# Designing a minibinder against a Rhizobium FCD domain-containing protein

This site on an FCD domain-containing protein from Rhizobium poses a mixed chemical problem. Its helices present hydrophobic side chains among charged and polar ones, while an adjoining loop offers hydroxyl and backbone groups. A binder has to cover the nonpolar surface without leaving polar groups buried and unpaired. All structures and outcomes described here are computed, and none comes from a binding measurement.

Target sequence: MILSQVFQTQTTLNDDEVALCQRVFDHVALVKKITADAERQDLASRIIQSYQHGVKDEDSLLRLLIDFR

Starting binder, 92 residues: SEEKRRRLERLQAIQQTAQARAEEVDRGIDSESAEEAFERNIGLATIFIRLAERILEETDDPEVKREARKLISALLIFRWILEILLEAKRNN

The predicted pose of the binder on its target:
């Protein structure tokens, strides 16, 4: 994960959108039984990347991350 | 105006400091001291968010508002990922 790149993007999230990302994270981790630390870190990165590429709706994120792996 | 310039300079200073700290974290993410770095940078991000939010509230200038919102977003994501990393570290 390259954290410093966060400061170079043009996508803007507010508190509510970060809370949405957390809800998606919790749901996907539970359903897919993601418990390993590296896998959890990868999930967080994938959520942020999907959001930044325009998949911003909670149901769409869930379907993307659960149904298509 | 001078007030606009001062506020933009403050936002830029916060961003540059946070980015440098993020680069340090990126280099040390697997180290034995990573948990302490995550905790410190979560706290730092929280402080920087509050400062940027104050600027956002106090200004009427659309460019300053836009830059403050961009910075707050980056800081929120930075803090959120640090929180994920911290939890992962503590569970190992």
């Amino acid at each position: 994960m390259i954290l410093s790149q966060v400061f170079q993007t043009q996508t803007t999230l507010n508190d509510d959108e970060v809370a949405l990302c957390q809800r998606v994270f919790d749901h996907v981790a539970l359903v897919k039984k993601i418990t390993a630390d590296a896998e959890r870190q990868d999930l967080a990165s994938r959520i942020i990347q999907s959001y930044q590429h325009g998949v911003k709706d909670e149901d769409s994120l869930l379907r993307l991350l659960i149904d298509f792996r | 105006s001078e007030e606009k310039r001062r506020r933009l300079e403050r936002l830029q200073a916060i961003q540059q400091t946070a980015q440098a700290r993020a680069e340090e974290v990126d280099r040390g993410i697997d180290s034995e001291s990573a948990e302490e770095a995550f905790e410190r940078n979560i706290g730092l991000a929280t402080i920087f968010i509050r400062l940027a939010e104050r600027i956002l509230e106090e200004t009427d200038d659309p460019e300053v508002k836009r830059e403050a919102r961009k910075l707050i977003s980056a800081l929120l994501i930075f803090r959120w990922i640090l929180e994920i990393l911290l939890e992962a570290k503590r569970n190992n």

Binder helix 3 supplies most of the starting interface, and helix 1 covers the target's Leu3, Ser4 and Phe7. Each trial mutates the incumbent, the best binder so far, and is compared with it.

## The target's N-terminal helix and adjoining loop

Trial 1 combines Asp26Phe and Leu82Pro and is expected to reduce affinity sharply. In helix 1, binder Asp26 hydrogen-bonds to the backbone of target Leu3 and Ser4 and to the Ser4 side chain, which a phenyl ring cannot do. Leu82 only grazes target Leu3, but proline could disrupt helix 3. The variant has no reliable predicted placement, and either mutation might be responsible.

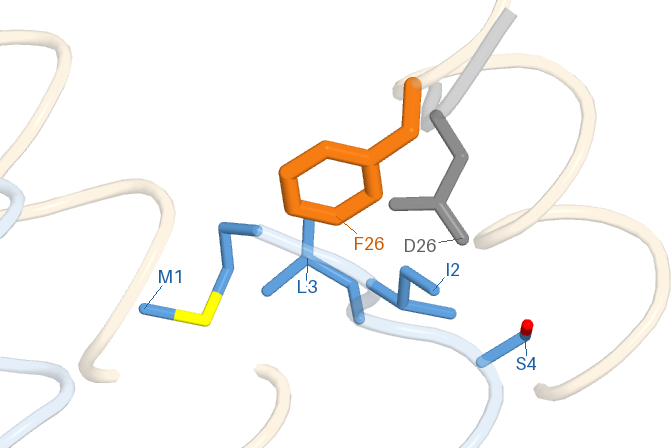
Asp26Phe near target Ile2, Leu3 and Ser4, with the variant laid onto the earlier pose; the old side chain is gray, the new one orange and target residues blue. Each close-up shows one of several predicted models, with close polar atoms joined by dashes; the text goes by what most predictions agree on, which may be fewer bonds.

Trial 2 introduces Lys70Gln, Leu76Phe and Ile81Arg along helix 3, and a large drop in affinity is expected. The original residues meet the target at Thr12, the Asn14/Asp15/Val18 patch and Leu3, respectively. No dependable complex emerges for the variant. Extra bulk at 76 and a charge beside a target leucine are both plausible costs, so the starting design stays.

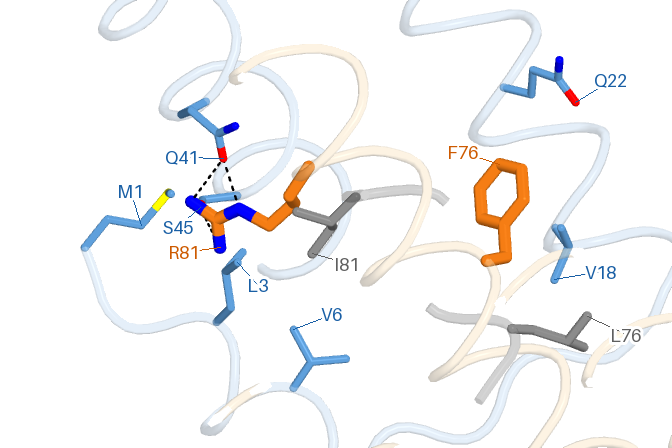
Ile81Arg and Leu76Phe, with target residues including Leu3, Val18 and Gln41.

Lys70Ile alone, in trial 3, is expected to enhance affinity and gives a new incumbent. The side chain's contact moves along the target loop from Thr12 to Gln10, and binder Glu23 comes against target Ser4. Lysine had no salt bridge here to lose, so a compact nonpolar group may simply sit better against the loop.

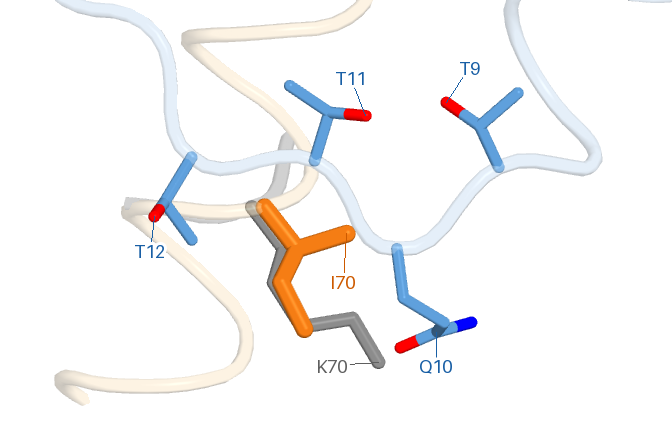
Lys70Ile beside the target loop from Thr9 to Thr12.

For trial 4, with Gln15Phe, Gln19Met and Ile70Leu, the expectation is greatly reduced affinity. Binder Gln19 rests against target Phe7, Gln15 brushes the same ring, and Ile70 meets target Gln10. More hydrophobic neighbors might seem to suit Phe7, yet the variant cannot be placed with confidence. The contacts do not reveal why, and the mutations are dropped.

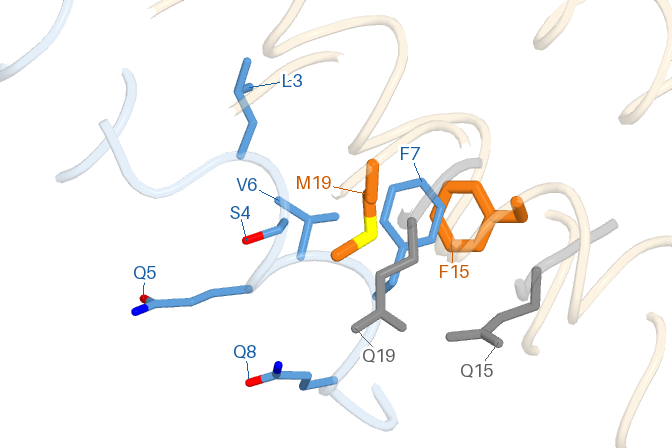
Gln19Met and Gln15Phe near target Phe7, with the variant laid onto the earlier pose.

## The hydrophobic core and its polar rim

Trial 5 pairs Leu75Ala with Trp80Leu and is expected to cost a great deal of affinity. Binder Leu75 touches target Phe7. Trp80 spans target Val18, Cys21, Gln22, Phe25, Ala44, Ile47 and Ile48, and hydrogen-bonds to Gln22. The variant's position is uncertain, and it is discarded. Trimming both side chains may remove too much packing, or leucine's shape may not suit the pocket.

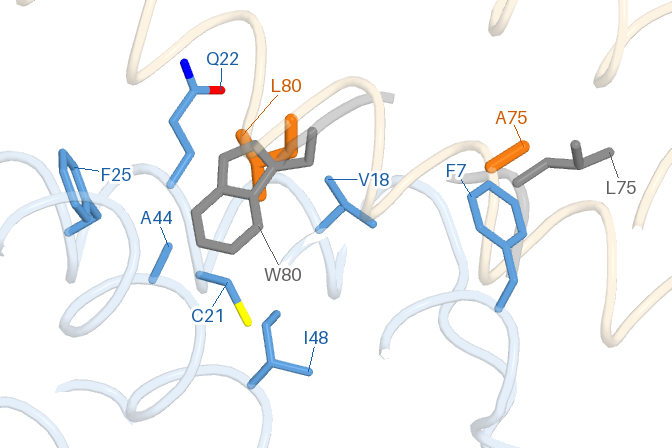
Trp80Leu and Leu75Ala, with target residues including Phe7, Val18, Phe25 and Ile48.

In trial 6, Phe78Tyr is expected to reduce affinity and is set aside. Either ring lies against target Leu3 and Phe7, and binder Ile81 picks up a contact with target Met1. The added hydroxyl finds no hydrogen-bond partner on the target, which may carry a modest cost, but the contacts offer no firm explanation.

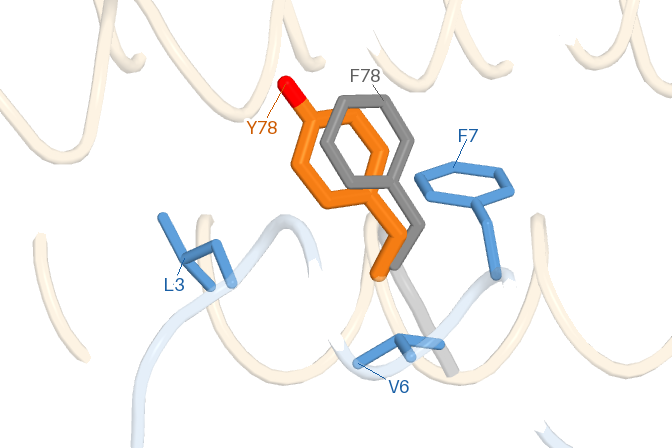
Phe78Tyr beside target Leu3, Val6 and Phe7.

Ala74Asn and Ala88Gly, made together in trial 7, are expected to enhance affinity, and both are kept. Asn74 retains alanine's contacts with target Val6 and Phe7 while adding hydrogen bonds to the backbone and side chain of target Thr9. An amide suits this boundary between a nonpolar patch and a polar loop.

Near the end of helix 3, Gly88 only skims target Asp37 and Arg40, where alanine sat against Asp37. Binder Lys89 now forms a salt bridge with Asp37, and the backbone of binder Ile84 hydrogen-bonds to Arg40, although binder Ala22 loses touch with target Phe7. Either mutation could contribute to the gain.

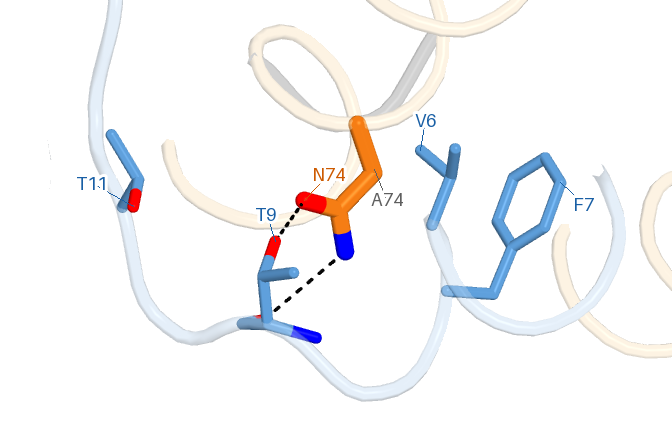
Ala74Asn with target Val6, Phe7, Thr9 and Thr11.

Trial 8, Trp80Met, is expected to enhance affinity and becomes the incumbent. Methionine keeps target Val18, Cys21, Gln22 and Ile48, but gives up Phe25, Ala44, Ile47 and the hydrogen bond to Gln22. Elsewhere, binder Ser73 gains a hydrogen bond to target Thr11, Leu76 meets target Val18, and Asn92 bonds to the backbone of target Thr35. A flexible, unbranched, nonpolar side chain may let the whole helix settle better than the rigid indole does.

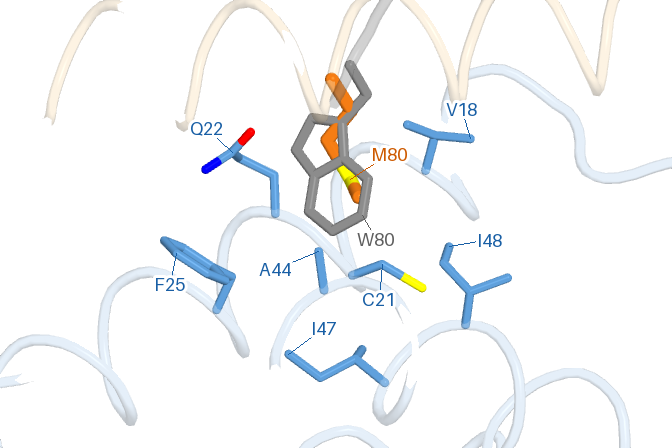
Trp80Met among target Val18, Cys21, Gln22, Phe25 and Ile48.

A steep loss of affinity is expected from Ser73Val in trial 9, so serine stays. Binder Ser73 nestles against target Thr12 and Leu13, hydrogen-bonding to the backbone of Thr11 and Leu13 and to the Thr11 side chain. The variant has no trustworthy placement. Valine lacks the hydroxyl and adds a branch, so it probably both crowds the loop and leaves its polar groups unsatisfied.

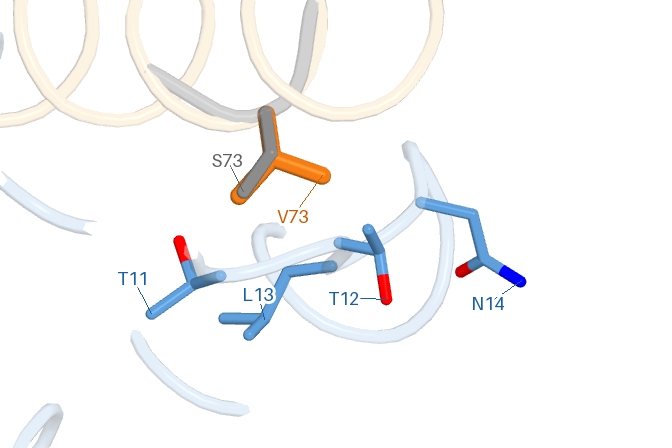
Ser73Val beside target Thr11 to Asn14, with the variant laid onto the earlier pose.

Trial 10 joins Glu53Lys to Phe78Tyr, and the pair is expected to enhance affinity. In helix 2, binder Glu53 has no consistent target contact, though in the starting design it lay near the like charge of target Asp15. Lys53 forms a salt bridge with that aspartate. Tyr78 again covers target Leu3 and Phe7, and binder Ile81 again reaches target Met1. Since tyrosine alone was unfavorable in trial 6, lysine is the likelier source of the gain, but the background has changed and Glu53Lys is not tested alone. Both carry forward.

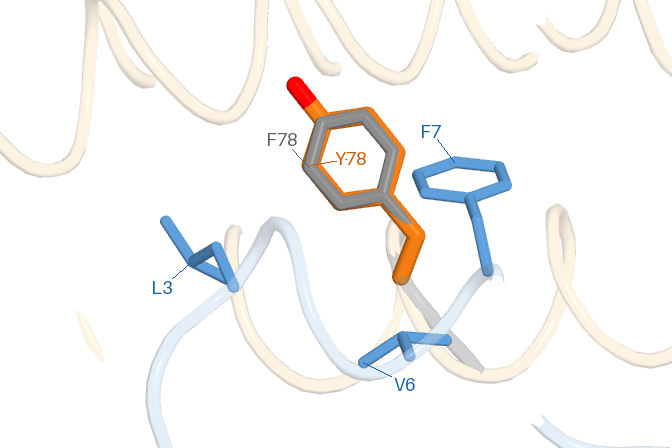
Phe78Tyr with target Leu3, Val6 and Phe7.

Trial 11 makes Met80Lys, which is expected to reduce affinity severely and is rejected. Methionine lies among target Val18, Cys21, Gln22 and Ile48, whereas the lysine variant yields no credible complex. Both side chains are long and flexible, so the likely problem is burying a charge in a mostly nonpolar pocket.

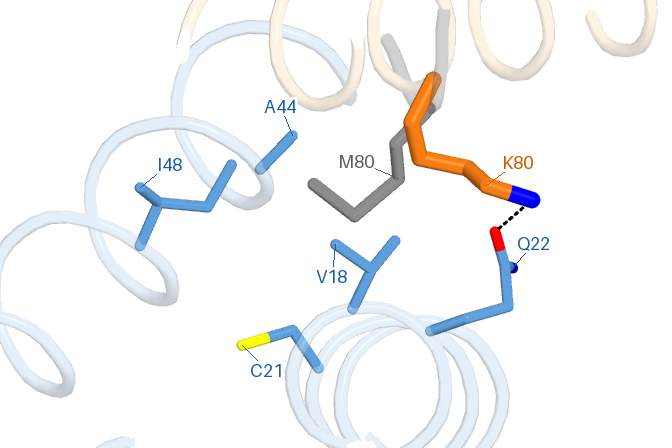
Met80Lys among target Val18, Cys21, Gln22, Ala44 and Ile48.

## Side-chain size along the target's helices

With Ile84Tyr, trial 12 is expected to lower affinity substantially, and isoleucine is retained. Binder Ile84 sits against target Phe25 and Arg40. Tyrosine keeps Phe25 and the backbone hydrogen bond to Arg40, and extends to target Gln22 and Ala44. Binder Ile77 gains target Leu13, but Met80 loses target Cys21 and Ile81 loses target Met1. The larger ring may disturb the fit of its neighbors.

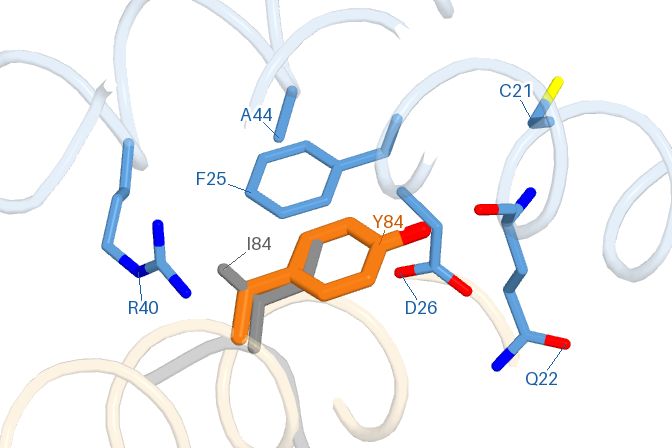
Ile84Tyr near target Gln22, Phe25, Arg40 and Ala44.

The Ala22Ser, Glu23Tyr and Leu76Val mutations of trial 13 are expected to reduce affinity markedly. In helix 1, binder Ala22 meets target Leu3 and Ser4, and Glu23 meets Ser4. Leu76 covers target Asn14, Asp15 and Val18. Added polarity, added bulk or shortened reach could each hurt, but no convincing pose is available to distinguish them. The incumbent stands.

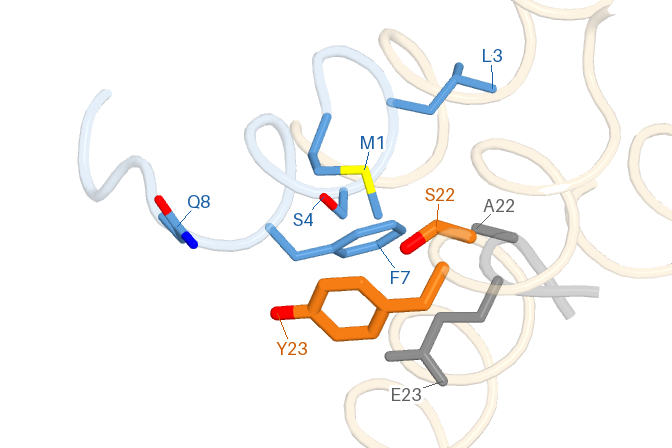
Ala22Ser and Glu23Tyr near target Leu3, Ser4 and Phe7.

Trial 14 tests Leu76Phe by itself, and affinity is expected to fall a long way. Phenylalanine touches the same target residues as leucine, Asn14, Asp15 and Val18, while binder Ile81 loses target Met1. So small a change in contacts hardly explains the outcome, though the ring may fit this spot poorly. Leucine stays, and the result suggests that this mutation contributed to the loss in trial 2.

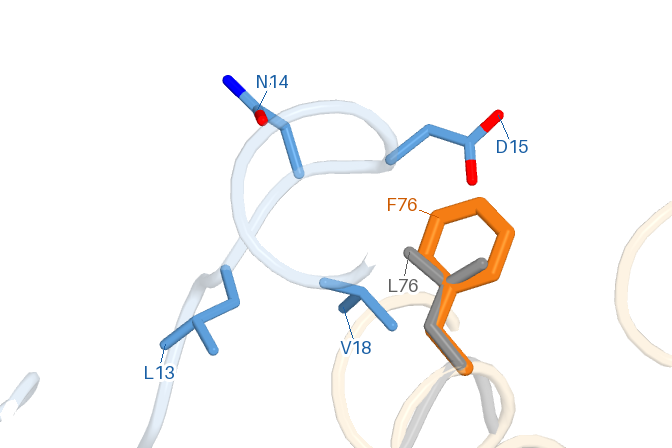
Leu76Phe beside target Leu13, Asn14, Asp15 and Val18.

Ile77Thr, in trial 15, is expected to reduce affinity and is not adopted. Both side chains contact target Val6 and Ile48. Threonine preserves the branching, but probably fills the space less well and puts a hydroxyl between hydrophobic partners.

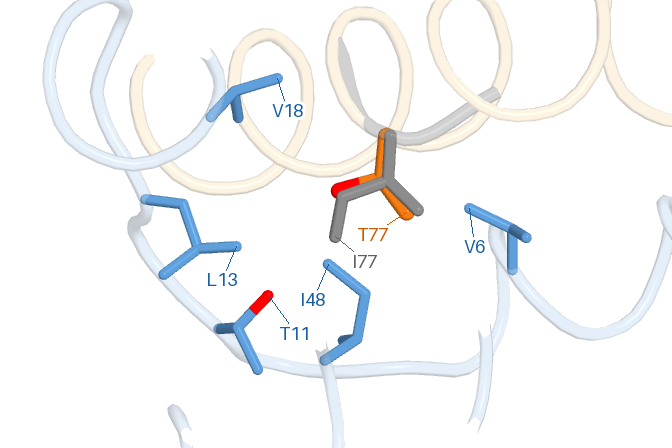
Ile77Thr with target residues including Val6, Leu13 and Ile48.

Trial 16 brings together Glu35Ile, Ile81Phe and Ile84Val, which are expected to enhance affinity and are all kept. Binder position 35, in helix 2, has no lasting target contact with either residue. Phe81 keeps target Leu3 and trades Met1 for Gln41, Ala44 and Ser45, bridging separate target helices. Val84 keeps target Phe25 and the backbone hydrogen bond to Arg40, but no longer rests against that arginine. Binder Glu23 loses target Ser4, and Met80 loses target Ile48. A larger residue at 81 may complement a smaller one at 84, although no mutation is isolated.

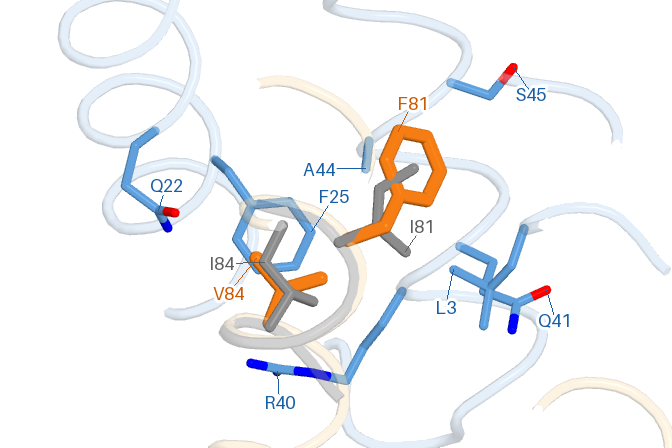
Ile81Phe and Ile84Val with target residues including Leu3, Phe25, Arg40, Gln41 and Ala44.

## The interface as a whole

The design from trial 16 is the best overall, with a confidently modelled interface and a predicted affinity far above that of the start. It carries Glu35Ile, Glu53Lys, Lys70Ile, Ala74Asn, Phe78Tyr, Trp80Met, Ile81Phe, Ile84Val and Ala88Gly.

Final sequence: SEEKRRRLERLQAIQQTAQARAEEVDRGIDSESAIEAFERNIGLATIFIRLAKRILEETDDPEVKREARILISNLLIYRMFLEVLLEGKRNN

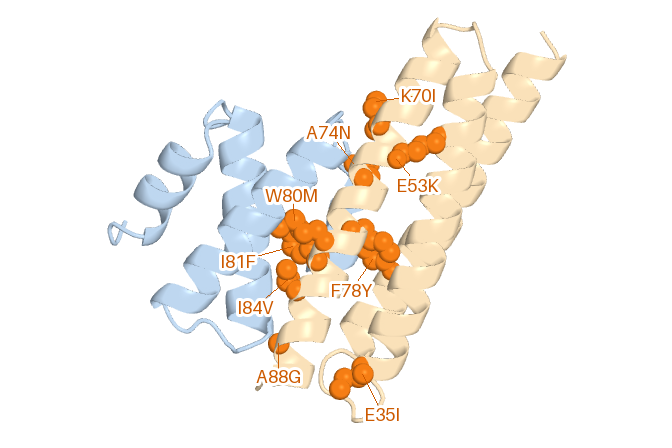
The whole final complex, with the target in pale blue, the binder in pale orange and side chains that differ from the start as orange spheres.

The predictions favor a closely fitted nonpolar face on binder helix 3: leucine at 76 against target Val18, isoleucine at 77 against target Val6 and Ile48, and methionine at 80 beside target Cys21. Phenylalanine at 81 with valine at 84 is favored as part of a combination. A ring at 78 covers target Leu3 and Phe7, with no evidence that tyrosine improves on phenylalanine.

Along the target loop, they favor isoleucine at binder position 70 and small hydrogen-bonding residues at 73 and 74, with Ser73 the better supported. At the rim, the best model pairs binder Lys53, Glu87 and Lys89 with target Asp15, Arg40 and Asp37, respectively, and keeps binder Asp26 bonded to the start of the target's first helix.

The predictions argue against a charge at binder position 80, aromatic bulk at 76 or 84, a smaller polar residue at 77, and trading the hydroxyl at 73 for a nonpolar branch. Well-fitted side chains with partnered polar groups fare better here than ones that merely reach more of the target.